Designing a minibinder against a phage-related protein

An arginine projects from a helix of the target, a phage-related protein, offering a binder both a positive charge to pair with and a long stem to lean against. Beside it lies a patch of mostly nonpolar residues.

Target sequence: MDDDEDIIEIPLRPLVWMGDSLKNIRSFPEDVRASLGYSLQLVQAGETPMDAKLFKGVGSSVYEIVKRYDTDTYRAVYAVKIGEKIYVLHVFQKKSKQGIKTPQADVDLIKQRYKDAVAREKQQ

The starting binder, 67 residues long: SRRRRRGDDDDEDEELAEELAELLERFPDSPNVATARAALAAYENGDPDDNDIWNLMQMYAILKREQ

Modelled complex:
């Protein structure tokens, strides 16, 4: 009888919270925050969550997780393949009734933070 | 006019850490206990960074749901 059994920790790629992304996700309802966290954990394990979609126009391998809660949507935009880390570029709430188009100011912020993430990986 | 004090998030995090500690005492056999203990220790033992706070919040949510 073996005294020790190996506990296999699932290796998870670390999250990097760009700008105010953590502050923003903290402000979300608890159920939304937990649901986004589960999806982000799948991303950290190398998977693409079912509720993630490609976020075009910013850079390579940028995705958006979308969660519906009551009548609102809550979104997390993240980048993979910049390095071994997952960069959470922007987190925000949006009314689903008003369309799904991301405002240009949010797109510009995501673009800047993508560039910052690339620069950060080069500096190590 | 009153605004949130600088410690509103800190107070919430401290309460969440206390509740996570209680969950760990009540449910020591939950699948995520080791990871939750590590998250709690990281919060308690230093000036927690963004990932420490995020891990604390997530471990609380996960263990709470496992009840």
């Amino acid at each position: 009888m073996d005294d020790d059994e190996d506990i296999i920790e699932i290796p998870l790629r670390p999250l990097v919270w760009m700008g105010d992304s953590l502050k923003n996700i903290r402000s979300f309802p608890e159920d939304v925050r937990a649901s986004l966290g589960y999806s982000l954990q799948l991303v950290q394990a190398g998977e693409t969550p079912m509720d993630a979609k490609l976020f075009k126009g910013v850079g390579s391998s940028v995705y958006e997780i979308v969660k519906r809660y009551d009548t609102d949507t809550y979104r997390a935009v993240y980048a993979v393949k910049i390095g071994e880390k997952i960069y959470v570029l922007h987190v925000f709430q949006k009314k689903s009734k008003q369309g799904i188009k991301t405002p240009q100011a949010d797109v510009d912020l995501i673009k800047q933070r993508y560039k910052d993430a690339v620069a950060r990986e080069k500096q190590q | 006019s009153r605004r949130r004090r600088r410690g509103d998030d800190d107070d919430e995090d401290e309460e969440l850490a206390e509740e996570l500690a209680e969950l760990l005492e009540r449910f020591p056999d939950s699948p995520n206990v080791a990871t939750a203990r590590a998250a709690l220790a990281a919060y308690e033992n230093g000036d927690p960074d963004d990932n420490d706070i995020w891990n604390l919040m997530q471990m609380y949510a996960i263990l709470k749901r496992e009840q």

That arginine is target R26. At the start it forms salt bridges with D9 and D13 in the binder's first helix. In the binder's third helix, D50 rests against target L22, M57 lies along target R26 and R33, and W54 sits among target L15, W17, L22, I25, R33 and G37.

All structures and binding effects here are computed, not measured. Replacements are always in the binder, and each mutant is compared with the baseline, meaning the best design up to that point.

1. Good or bad for binding: D50L/I53R/R65I? Prediction: very bad. In the baseline's third helix, D50 meets target L22, while I53 and R65 only graze target R26 and A34, respectively. The mutant cannot be placed reliably, so its contacts are unknown. Putting an arginine next to target R26 while removing a nearby acid may create charge repulsion.

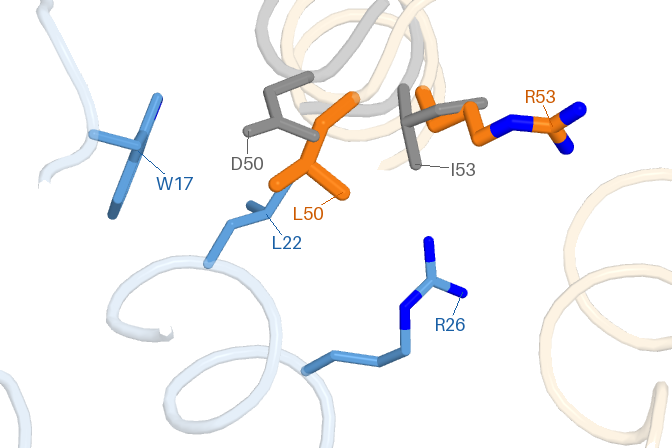
D50L/I53R overlaid on the baseline pose, with old side chains in gray, new ones in orange, and target W17, L22 and R26 in blue. Throughout, dashed lines are the polar contacts of just the one model drawn; the text counts only contacts that most of the models share.

2. Is D50E/A61G/R65Q favourable or unfavourable for binding? Prediction: unfavourable. The acid beside target L22 grows longer, and two side chains that brush target A34 shrink. No dependable pose emerges, though glycine generally destabilizes helices and could do so in the binder's third.

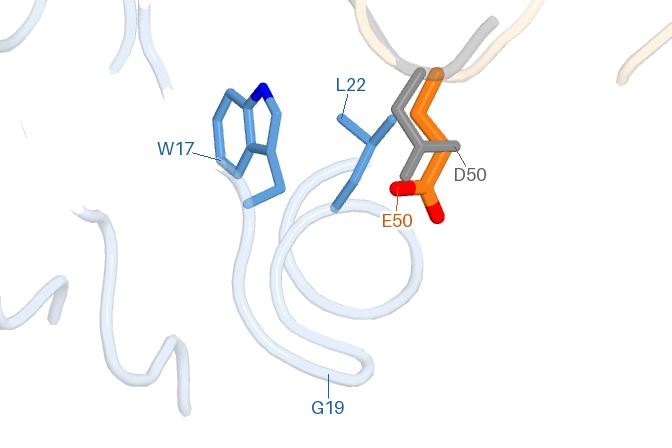
D50E with target W17, G19 and L22.

3. If I introduce M57Q/A61M/R65F, does binding go down? Prediction: yes, it drops. The methionine lying along target R26 and R33 turns polar, and two large hydrophobic groups arrive near target A34. Poorer nonpolar packing or crowding could be responsible, but the mutant's position is too uncertain to tell.

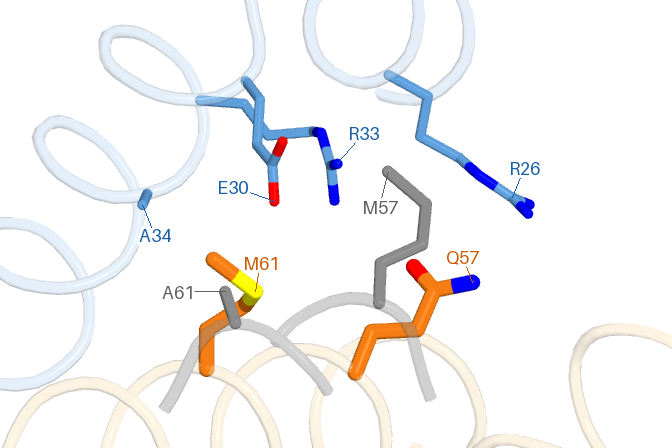
M57Q/A61M with target R26, E30, R33 and A34.

4. Tighter or looser binding after L24I/M57L/I62L? Prediction: neither, really. Leucine at binder position 57 keeps the contact with target R26 and gives up the one with target R33. Binder positions 24 and 62 have no lasting contact before or after. Position 57 thus seems to tolerate another hydrophobic residue of similar size, but the baseline stays as it is.

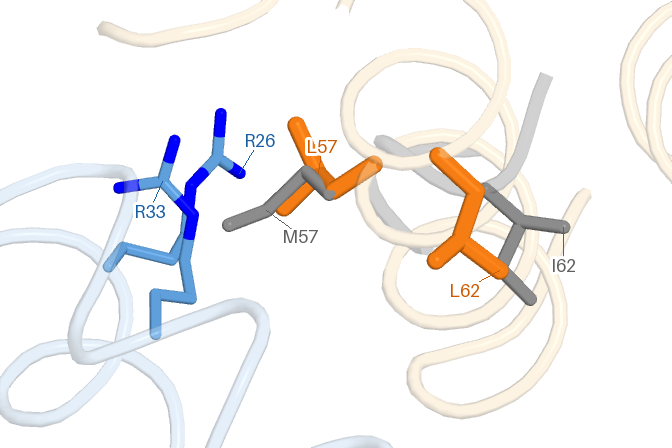
M57L/I62L with target R26 and R33.

5. Does the D13N/I53S/A61M mutant retain less affinity for the target than the baseline? Prediction: yes, far less. Asparagine lacks the charge that binder D13 uses to pair with target R26, which is one plausible cause. Serine also replaces a hydrophobic neighbour of that arginine, and methionine adds bulk near target A34. Where the new side chains settle is unresolved.

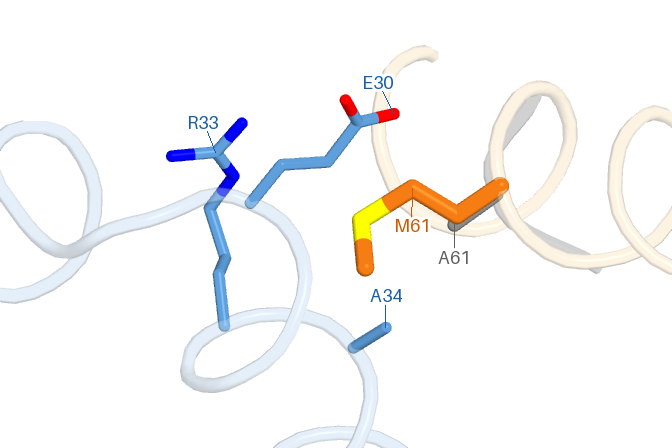
A61M overlaid on the baseline pose, with target E30, R33 and A34.

6. Good or bad for binding: D9E/D13H/R65Y? Prediction: bad, by a wide margin. Both salt-bridge partners of target R26 change, along with a residue that skims target A34, and the modelled complex becomes unreliable. Glutamate keeps its negative charge whereas histidine is mostly neutral, making D13H the likelier problem of those two.

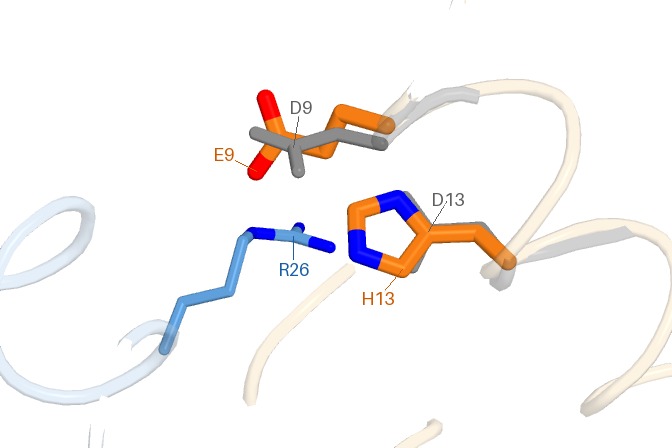
D9E/D13H overlaid on the baseline pose, with target R26.

7. Would D9E/D50E/N51Y be favourable or unfavourable? Prediction: strongly unfavourable. The acids against target R26 and L22 each gain a carbon, and binder N51, lightly touching target L15 and W17, becomes a large aromatic residue. Net charge is unchanged, which suggests a problem of shape, although there is no trustworthy structure to confirm it.

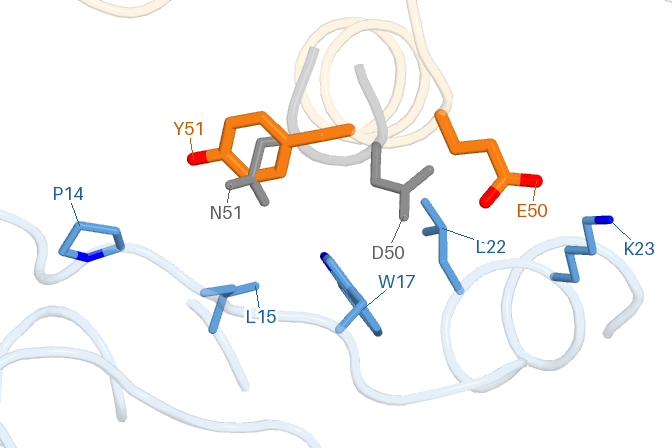
D50E/N51Y with target L15, W17, L22 and K23.

8. So if I introduce D13T/I53Y/M57I, does binding go down? Prediction: yes, it drops steeply. All three original residues adjoin target R26. Threonine cannot form the salt bridge, tyrosine needs more room, and isoleucine is less pliable than methionine. Any of these might disturb the fit around the arginine, and the mutant finds no clear placement.

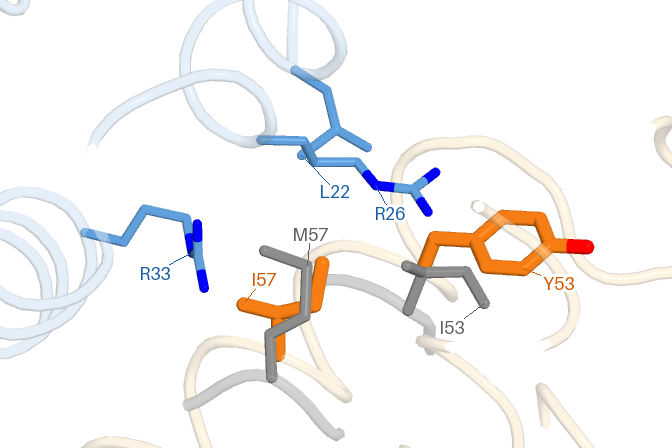
I53Y/M57I with target L22, R26 and R33.

9. Tighter or looser binding after D50Y/I53T/Q58M? Prediction: much looser. A bulky ring replaces the small acid against target L22, and the residue near target R26 becomes more polar. Methionine takes over from a glutamine that just reaches target G37. With the new contacts undetermined, the loss cannot be assigned to any one replacement.

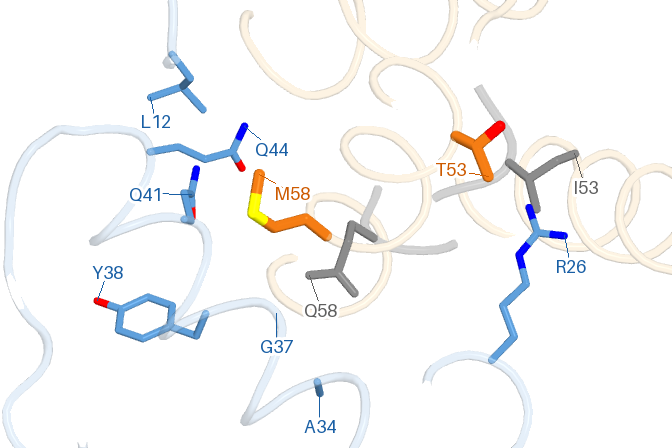
I53T/Q58M with target R26, A34, G37, Y38 and Q41.

10. Does the D13T/N51R/R65L mutant retain less affinity than the baseline? Prediction: yes, it retains much less. One acid paired with target R26 disappears, a long cation arrives beside target L15 and W17, and leucine replaces the arginine near target A34. The pose is in doubt, but the result fits the earlier losses among mutants lacking binder D13.

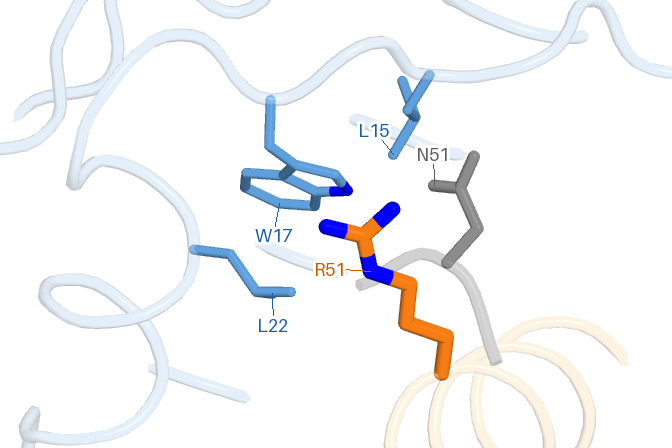
N51R with target L15, W17 and L22.

11. Good or bad for binding: N51H/W54L/Y60F? Prediction: very bad. Binder W54 spans the nonpolar patch around target W17, L22 and I25, and leucine probably cannot cover the same area. Binder N51 and Y60 make only glancing contacts, the former with target L15 and W17, the latter with target E30. The missing tryptophan is the natural suspect, though it is not tested alone and no credible pose results.

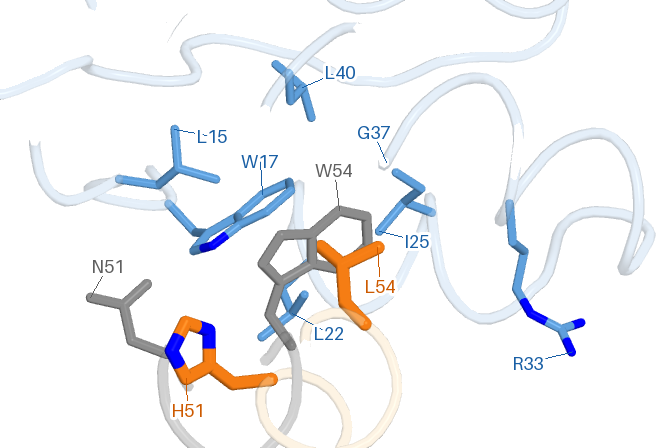
N51H/W54L with target L15, W17, L22, I25, R33 and G37.

12. Is F27L/M59R/E66Q favourable or unfavourable for binding? Prediction: neither; it looks neutral. Binder F27, in a loop, and M59 and E66, in the third helix, have no persistent contact with the target. The new R59 brushes target Q41, and binder R65 gains a salt bridge to target D31. That bridge brings no evident net benefit, perhaps because water competes for the charges, and the mutant is not kept.

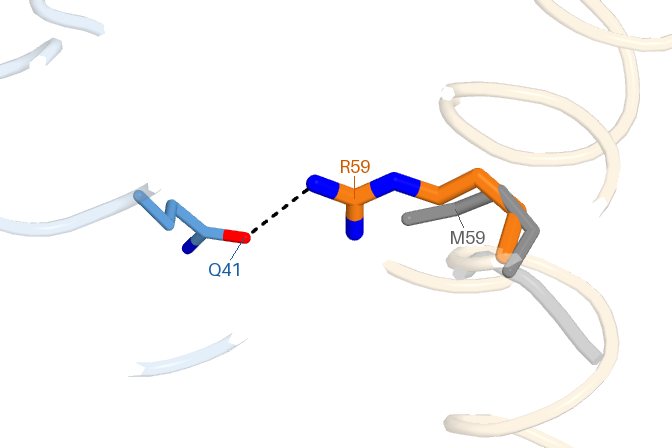
M59R with target Q41.

13. If I introduce D50V/N51Q/Y60G, does binding go down? Prediction: yes, it falls. The residue against target L22 loses its charge, the amide near target L15 and W17 lengthens, and the ring near target E30 vanishes. No firm arrangement is available to explain the loss, but glycine within the binder's third helix may again carry a cost.

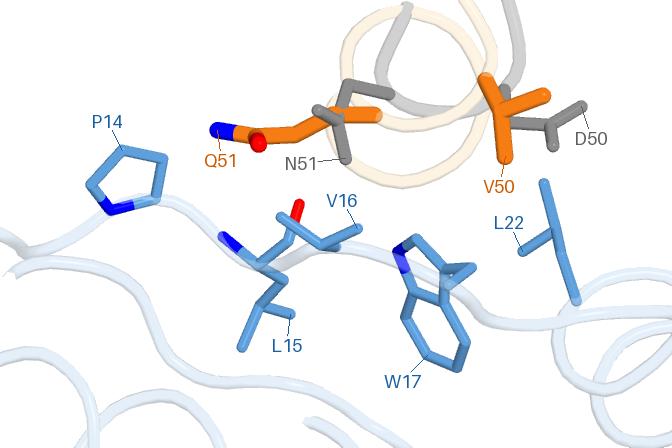
D50V/N51Q with target P14, L15, W17 and L22.

14. Tighter or looser binding after N51G/I53F/Y60F? Prediction: far looser. The original residues touch the target only lightly, at its L15 and W17, R26, and E30, respectively, so their contacts do not explain so large a drop. The mutant's own pose is uncertain. Extra backbone flexibility at binder position 51 or crowding at 53 might contribute.

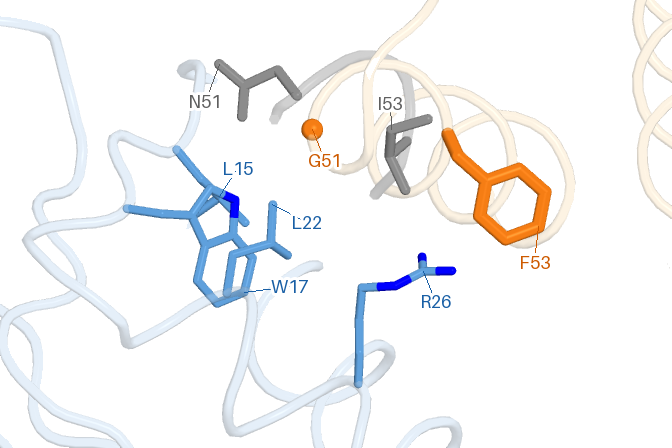
N51G/I53F with target L15, W17, L22 and R26.

15. Does the T35Q/A38R/Q58F mutant retain less affinity than the baseline? Prediction: no, it holds far more. Where binder Q58 only grazes target G37, F58 lies against target A34, G37 and Y38. Glycine leaves a hollow on a helix surface, and a flat hydrophobic ring is well suited to covering it. In the binder's second helix, Q35 adds a hydrogen bond to target Q41, while position 38 still has no regular contact.

Elsewhere, binder M57, A61 and I62 settle against target L22, A34 and Y38, respectively, and binder W54 parts from target L15. The new ring and hydrogen bond probably both help, though their shares cannot be separated. This mutant becomes the baseline.

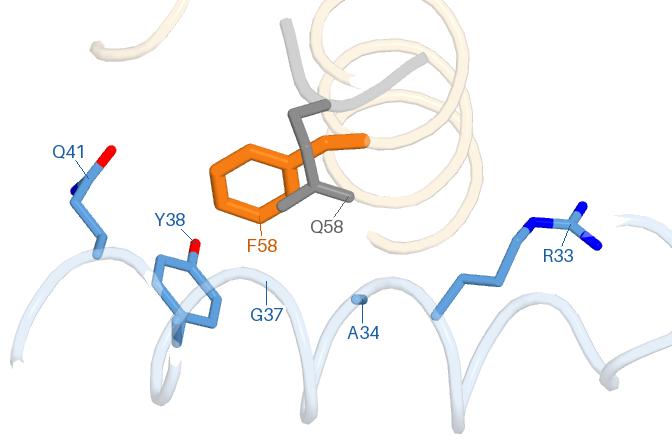
Q58F with target R33, A34, G37, Y38 and Q41.

16. Good or bad for binding: D9E/I53V/I62L? Prediction: good. Binder E9 preserves both the packing and the salt bridge with target R26. Binder V53 keeps the contact with target L22 that I53 makes in the current baseline. Binder L62 merely skims target A34, whereas I62 rests on target A34 and Y38.

These contacts do not explain the gain, although glutamate may reach the arginine more comfortably. D9E also appears in mutants 6 and 7, so a replacement found in a poor combination need not be harmful itself. All three replacements are carried into the new baseline.

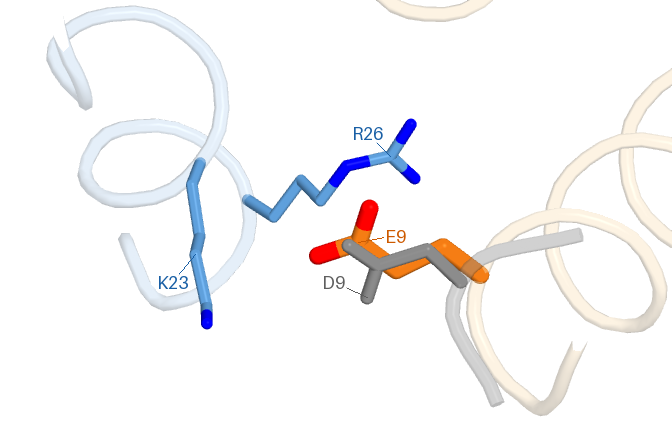
D9E with target K23 and R26.

17. Would D13N/Y60R/L62G be favourable or unfavourable? Prediction: highly unfavourable. The salt bridge from binder position 13 to target R26 is reduced to a hydrogen bond. Binder R60 loses the tyrosine's contact with target E30 despite its complementary charge, and G62 trades a light touch on target A34 for others on target L12 and Q41.

The binder shifts, pulling its E9 off target R26 and its Q35 off target Q41. Binder E12 now pairs with the arginine, and binder N32 meets target L12 and hydrogen-bonds to its backbone, but these additions apparently do not compensate.

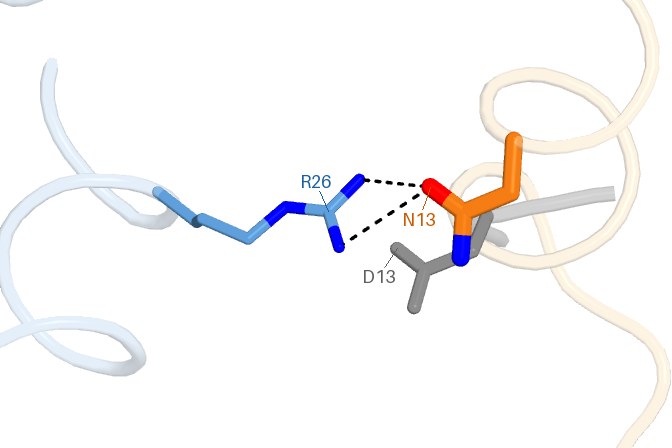
D13N with target R26.

18. So if I introduce R2K/D10I/A36G, does binding go down? Prediction: no, it holds steady. These binder positions lie in a loop, the first helix and the second helix, and none engages the target consistently before or after. Binder D10 appears dispensable, suggesting that an acid's placement matters more than its contribution to overall charge. The baseline is unchanged.

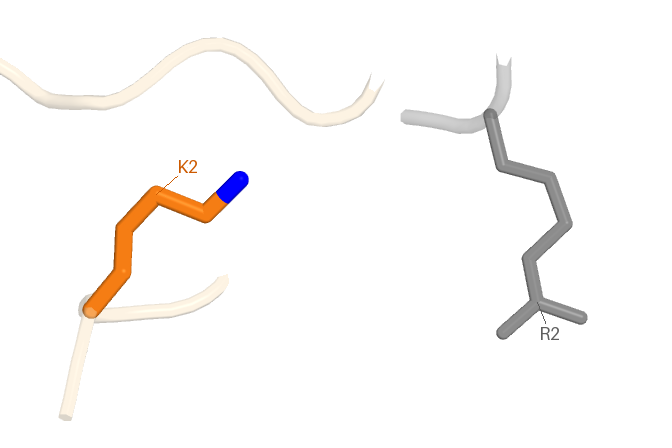
R2K, with the baseline binder overlaid on the mutant's pose and no target residue near enough to draw.

19. Tighter or looser binding after E9W/N51M/K64D? Prediction: much looser. Binder W9 lies against target K23 and R26 but cannot form the glutamate's salt bridge. In the current baseline, binder N51 rests on target L15 and hydrogen-bonds to its backbone and to target W17; methionine hardly reaches either. K64D puts a negative charge close to target E30, where repulsion is likely. Binder V53 and Y60 also lose their packing against target L22 and E30, so the damage probably has several sources.

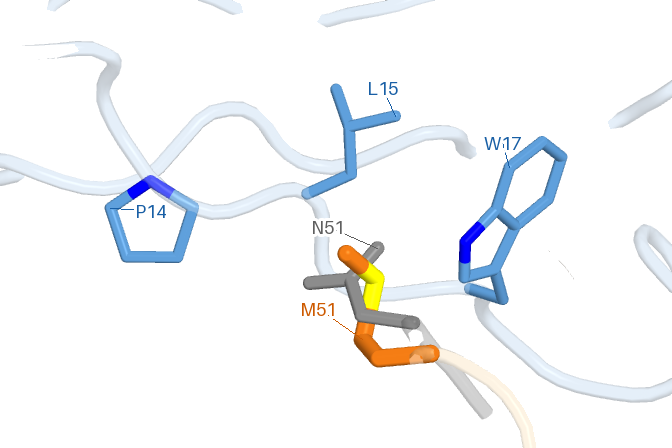
N51M with target P14, L15 and W17.

The best design overall is mutant 16, which carries D9E/T35Q/A38R/I53V/Q58F/I62L. Its interface is modelled with confidence, and it is predicted to bind far better than the starting design.

Final sequence: SRRRRRGDEDDEDEELAEELAELLERFPDSPNVAQARRALAAYENGDPDDNDVWNLMFMYALLKREQ

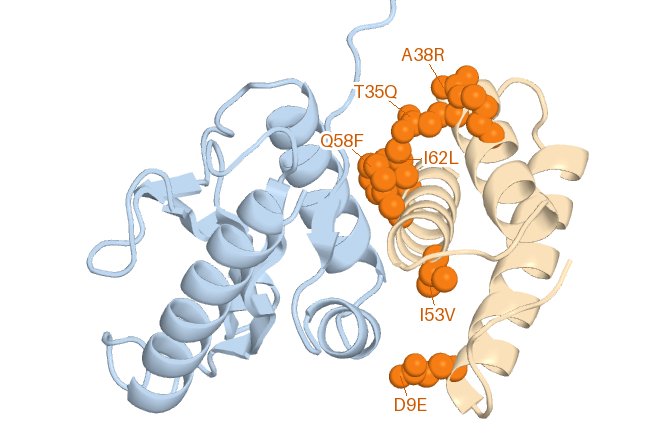
The whole final complex, with the target in pale blue, the binder in pale orange, and side chains that differ from the start as orange spheres.

What does this target want from a binder? Since every mutant combines replacements, the preferences at single positions are inferences. The predictions favour two aromatic anchors on the binder's third helix: tryptophan at 54, against target W17, L22, I25 and G37, and phenylalanine at 58, across target A34, G37, Y38 and Q41. Around them they favour modest aliphatic side chains, with valine or isoleucine at 53, methionine or leucine at 57, and alanine at 61. Tyrosine at 60 covers target E30, while binder D50 and R65 flank the interface at target L22 and A34.

For polar contacts, the predictions favour two acids converging on target R26, glutamate at binder position 9 and aspartate at 13. They also favour well-placed amides: asparagine at 51 for the target's L15 backbone and W17, and glutamine at 35 for target Q41.

They weigh against neutralizing either partner of target R26, shrinking binder W54, placing an acid beside target E30, or introducing glycine into the third helix. Every mutant that replaces binder D50 or N51, or makes position 53 polar, charged or aromatic, is also predicted to bind less well. Mutants confined to positions away from the interface leave predicted binding about where it is.